A protein surface rich in arginine and lysine poses an awkward chemical problem: a binder must compensate the charged groups it takes out of water while also fitting the uncharged side chains between them. This site on arsenate reductase (glutaredoxin) is such a surface, and the binder is an antibody Fv.

Target sequence: MKKIYHLGSCSTCKRILKELEPLDGVALQEIKTEPITADQLEAMKNRAGSYENLFSRRAMLFRQKELHKKKLTENDYKNLILEHYTFLKRPVILLEDKIFIGNSKKVVNAAKGILHS

Starting design: VH: EVQLVQSGAEVKKPGASVKVSCKASGYTITDYLTHWVRQAPGQGLEWIGGIDPYSGYTKYRQKFQGRVTMTADTSTSTVYMELSSLRSEDTAVYYCARYGGIYEGGGEYIAIGVWGQGTLVTVSS VL: DVQVTQSPSSLSASVGDRVTITCRSSQSLYDDVVGNLLSWYLHKPGKAPQLLIYEASNRASGVPDRFSGSGSGTDFTLTISSLQPEDFATYYCMQLLYYPLTFGQGTKVEIK

This is the structural model for those sequences.
């Protein structure tokens, strides 16, 4: 299974998707208009090792809800990601049993290498 | 072009309410938070509160809690701020502003970078 | 509430002068995920505030390179390397890490 969870309004996501072309055989899900399901999130977590690894502390509501002042549990991370699409780190790239999370050059290059190998 | 266009100046009596509109163009309001800031004559800038139009979540500065309500209408790309029980010290220019990313998408860089033109609200007896 | 205090409150300068404005926060504005959440704004009467610097040191799009921001933690500086006629305005710092969001008191830069 090859799938990318992304945000269409995010310029960084757009740049990464273009960099990963060609995307033949890769399913795309835009997470604002098609919110992720609990099952989809669990599939990501099983590859990432934790919900915390999928959680974006850069999300606008993270500071506005004062979550940066709290110690969050795995269940908190799960619930927040399901509550608001911005709490999921993006993009999330699934290539069979592997996951690549976020926008760093290292992560994107690793995903590109596996996708096109 | 990204723009925020606010409703026109208002003159109110003490005890009344005012509702200021902030219409967005060039972006989708559910991608960002919208914050409100005011400047009373001869004073600095004061943050009032903000709204997430996607979820409806609001946060208000404590001094305005109970007197301010922020709402969003995504179908018209418009955010509203209503301030009730007006006093003379509420006389100010009120600004709406986009909180979040400087470019496309929310949360990538943290700033308030796009502002409306301001709405003068005058409260006089 | 986090207080941010600007210095000076006003200054007089000539075109071509180097201008330095400081902003001191009552708490550190550093976060290990988002960095230093302090912004600088230019504000002229009758106009909306204009973002100059975000996250302490990044120049906003379209802002001339004579504007620079520096500092971390509690101490921050806006520098205008060579003042231009359009730079006479009131400047504000703003912290964005803790709620309520708070502005400095402002620094009025006037023509000498």

Every structure and outcome here is a computed prediction, with nothing measured in an assay. H: and L: mark the binder's heavy and light chains, and residues without a prefix belong to the target. Numbering is sequential along each chain and follows no antibody scheme.

Q: H:I110 in CDR-H3 only grazes R58 and R63. What does H:I110D do?

A: Computed binding goes down sharply, and no reliable pose emerges. Despite the nearby arginines, the isoleucine may be needed to support the loop, a role that suits a charged group poorly.

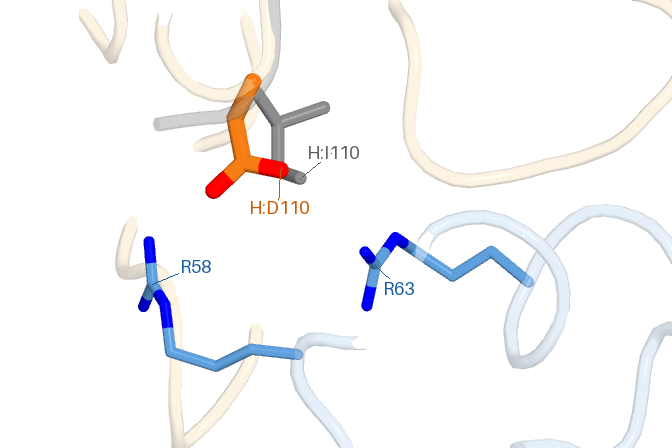
H:I110D, overlaid on the earlier pose near R58 and R63, with the old side chain gray, the new one orange and target residues blue. Dashes in these pictures mark polar contacts in a single prediction; the text goes by what most predictions agree on, which may be fewer bonds.

Q: L:L37 in CDR-L1 makes slight contact with R63. How does L:L37E fare?

A: The variant is far inferior by the score and cannot be placed on the target with confidence. Removing water from the carboxylate may cost more than the arginine repays.

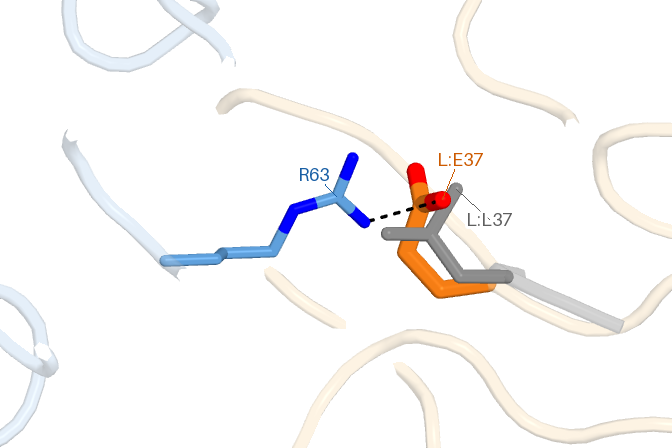
L:L37E beside R63.

Q: H:L33 in CDR-H1 rests against M60 and L61. What follows from H:L33S?

A: This change is expected to hurt badly. Serine keeps M60 but loses L61, and H:K59 comes away from Q64, although L:Y98 gains contact with target H68. The short side chain probably leaves space unfilled.

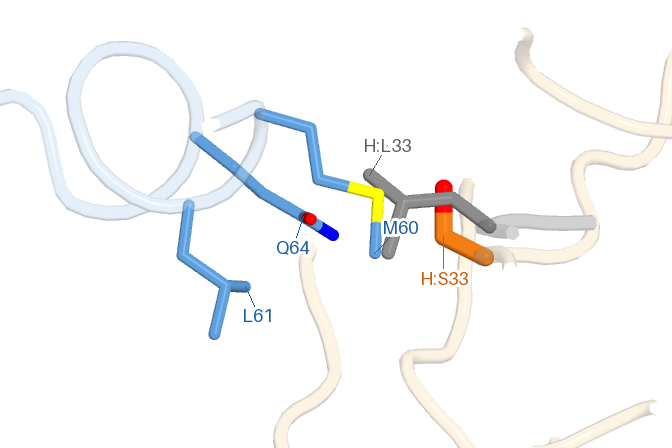
H:L33S with M60, L61 and Q64.

Q: H:Y57 in CDR-H2 lies along Q64 and K65, and H:Y99 in CDR-H3 meets M60. What happens with H:Y57F plus H:Y99S?

A: The pair greatly underperforms in silico. Both new residues keep the same partners, and while H:Y54 loses K32, H:D31 and L:L37 gain contacts. These shifts do not explain the drop, and neither change can be blamed alone.

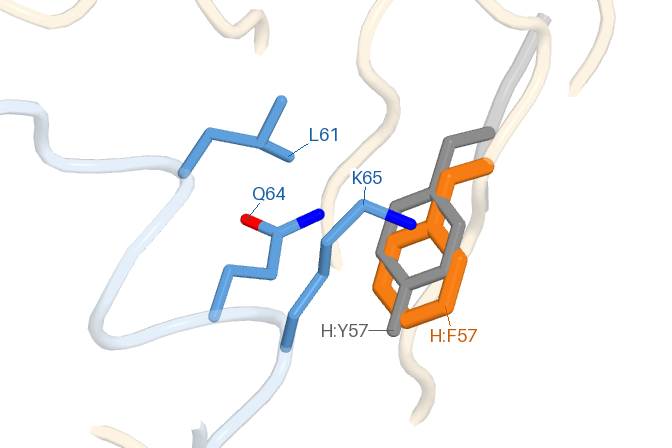
H:Y57F with L61, Q64 and K65.

Q: H:G106 in CDR-H3 has no lasting target contact. What if H:G106I accompanies H:Y57S, which removes the ring from Q64 and K65?

A: Predicted binding falls steeply. Serine only brushes Q64, and isoleucine hardly reaches C10, T12 and N103. Such glancing contacts seem a poor substitute for the ring, though the two effects cannot be separated.

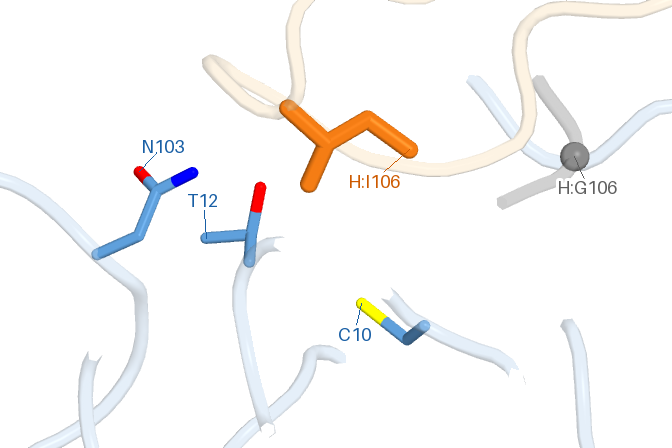
H:G106I near C10, T12 and N103, with the old binder overlaid on the new pose.

Q: How does H:Y57Q alone compare with the tyrosine lying on Q64 and K65?

A: It is inferior by the score, so the starting sequence remains the working design. Glutamine hydrogen-bonds to K65, but this apparently does not replace the ring's broad contact.

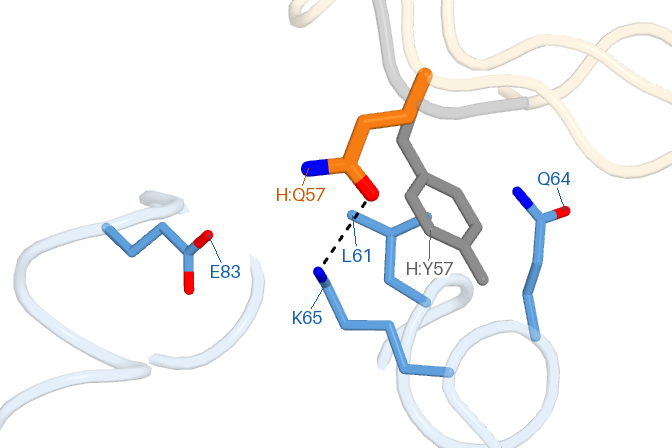
H:Y57Q with L61, Q64, K65 and E83.

Q: H:D31 in CDR-H1 hydrogen-bonds to S9 and forms a salt bridge with K32, while H:S55 in CDR-H2 skims L61 and target H84. What comes of H:D31S with H:S55F?

A: A large loss of binding is predicted, with no dependable pose. The missing salt bridge, crowding by phenylalanine, or both could be responsible.

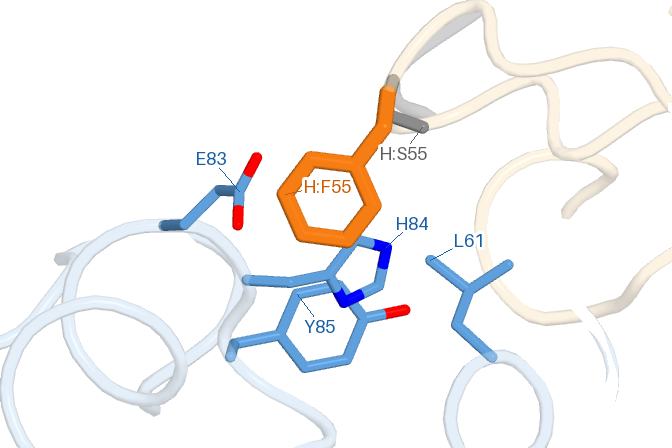
H:S55F, overlaid on the earlier pose near target residues L61, E83, H84 and Y85.

Q: In CDR-H3, H:G101 has no steady partner and H:Y109 just reaches R58. What do H:G101Y and H:Y109H do together?

A: Computed binding goes up, and this variant becomes the working design. H:Y101 lies against R58 and M60 and hydrogen-bonds to R63 and the R58 backbone, while H:H109 still only grazes R58. H:E108 gains a salt bridge to R58, H:Y103 meets C10, and L:V33 replaces L:V34 against R58. The tyrosine plausibly fills a gap, but the gain belongs to the pair.

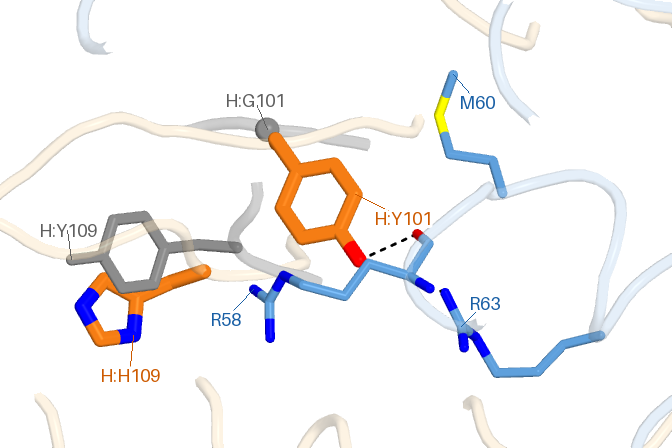
H:G101Y and H:Y109H with R58, M60 and R63.

Q: H:Y57E puts an acid where the ring meets Q64 and K65. What is the result?

A: In silico it underperforms the working design by a wide margin. Glutamate forms a salt bridge with K65, but the ring's packing disappears, as does the bridge from H:E108 to R58. Covering this patch seems to matter more than pairing with its charge.

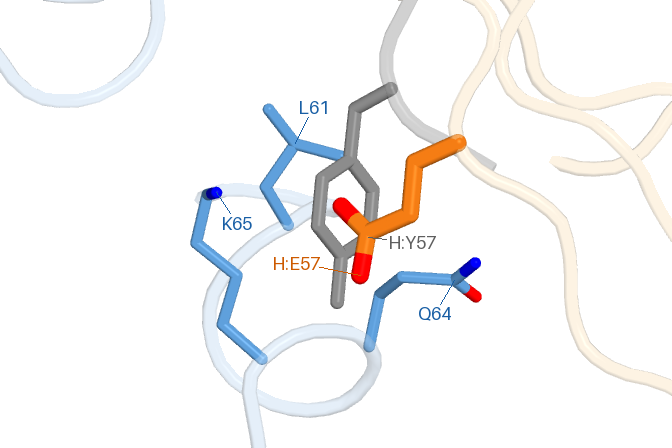
H:Y57E with L61, Q64 and K65.

Q: H:G50 in CDR-H2 lightly touches Q64, as H:I110 does R63. How does H:G50T with H:I110Y turn out?

A: By the score it is much inferior, and its pose is uncertain. Both changes add bulk, so either might distort the loops.

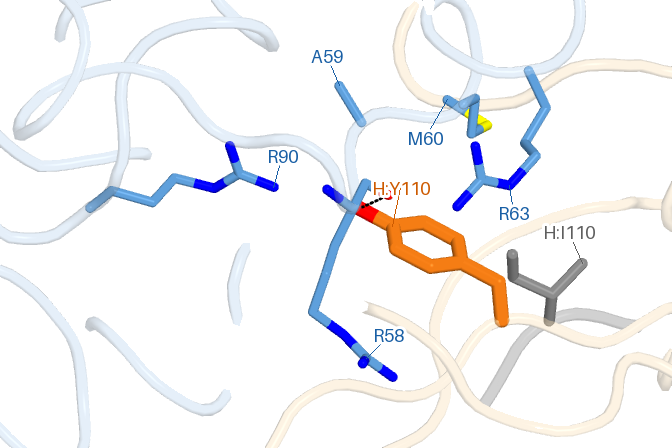
H:I110Y, overlaid on the earlier pose near R58, A59, M60, R63 and R90.

Q: H:L33Q replaces the leucine against M60 and L61 with an amide. Which way does the prediction move?

A: The variant outperforms the working design in silico and takes its place. Glutamine trades that packing for a hydrogen bond to Q64, and H:Y57 and H:K59 gain hydrogen bonds to the Q64 backbone. Some packing is lost elsewhere, including H:Y101 against R58. Unlike serine, glutamine probably has the reach to join a polar network around Q64.

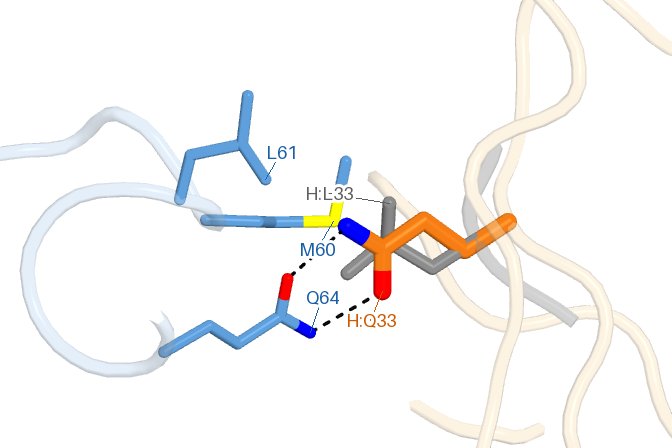
H:L33Q with M60, L61 and Q64.

Q: L:Y99 in CDR-L3 sits against R63 and Q64 and hydrogen-bonds to Q64. What does L:Y99W bring?

A: It is expected to hurt severely. Tryptophan still touches Q64 but gives up R63 and the hydrogen bond, suggesting that tyrosine's shape and hydroxyl count for more than ring area.

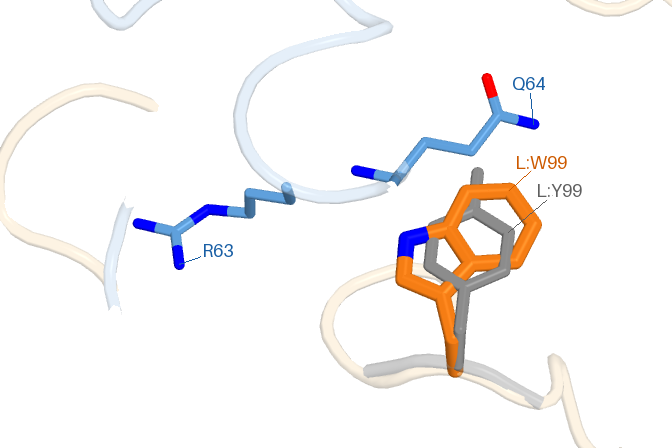
L:Y99W with R63 and Q64.

Q: H:Y101 now contacts M60 and hydrogen-bonds to the R58 backbone. What about H:Y101V?

A: Modelled binding drops a long way. Valine scarcely reaches R58, and H:E108 loses its salt bridge to that arginine. A short, branched side chain presumably cannot span the space that tyrosine fills.

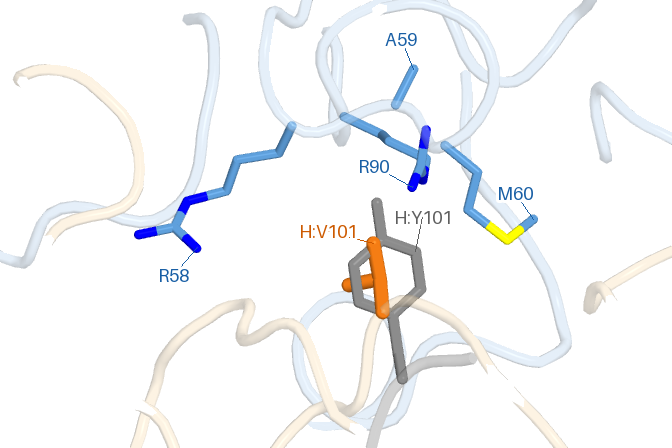
H:Y101V with R58, A59, M60 and R90.

Q: H:K59 in CDR-H2 lies against Q64, bonds to its backbone and pairs with E66, while H:Y103 in CDR-H3 covers C10 and S11. What is the effect of H:K59D with H:Y103F?

A: The variant underperforms heavily in silico and yields no trustworthy pose. Repulsion between aspartate and E66 is a likely cause, although the lost hydroxyl may contribute.

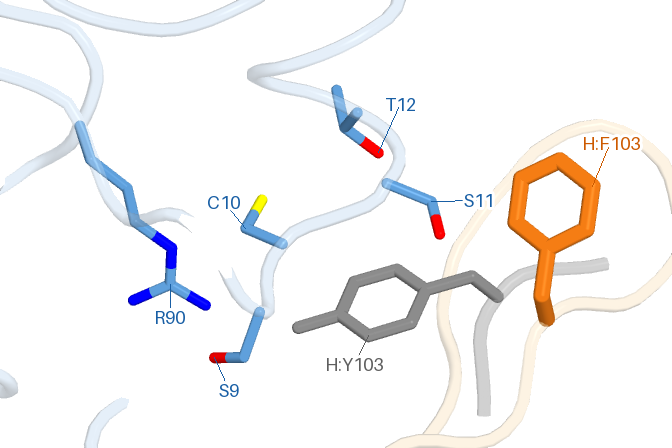
H:Y103F, overlaid on the earlier pose near S9, C10, S11, T12 and R90.

The best design overall carries H:L33Q, H:G101Y and H:Y109H. It is far superior to the start by the score, and its interface is predicted with confidence.

Final design: VH: EVQLVQSGAEVKKPGASVKVSCKASGYTITDYQTHWVRQAPGQGLEWIGGIDPYSGYTKYRQKFQGRVTMTADTSTSTVYMELSSLRSEDTAVYYCARYGYIYEGGGEHIAIGVWGQGTLVTVSS VL: DVQVTQSPSSLSASVGDRVTITCRSSQSLYDDVVGNLLSWYLHKPGKAPQLLIYEASNRASGVPDRFSGSGSGTDFTLTISSLQPEDFATYYCMQLLYYPLTFGQGTKVEIK

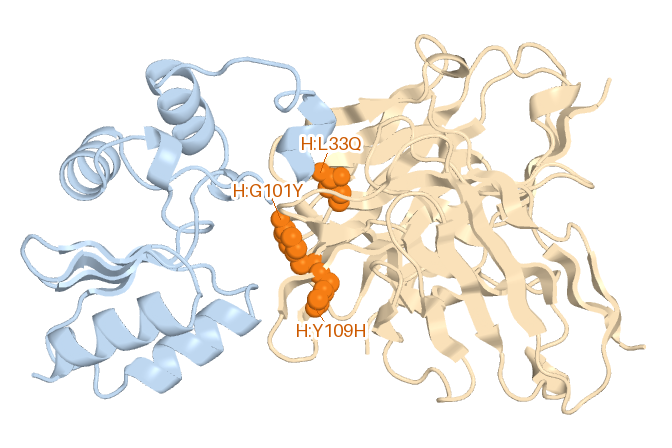
The final complex, with the target pale blue, the binder pale orange and side chains that differ from the start as orange spheres.

The predictions favor a binder that surrounds Q64 with hydrogen bonds, using glutamine at H:33, tyrosines at H:57 and L:99, and lysine at H:59, which also pairs with E66. They also favor tyrosine at H:101, spanning M60 and the R58 backbone. Acids already present meet the site's positive charges in the final model: H:D31 pairs with K32, H:E108 with R58 and R90, and L:D31 with R63.

The predictions argue against adding acids at H:110, L:37 or H:57 merely because a basic residue is near. They also disfavor serine at H:33, valine at H:101 and tryptophan at L:99. This target appears to want side chains with enough reach to cover its surface and hydrogen-bond to it, backbone included.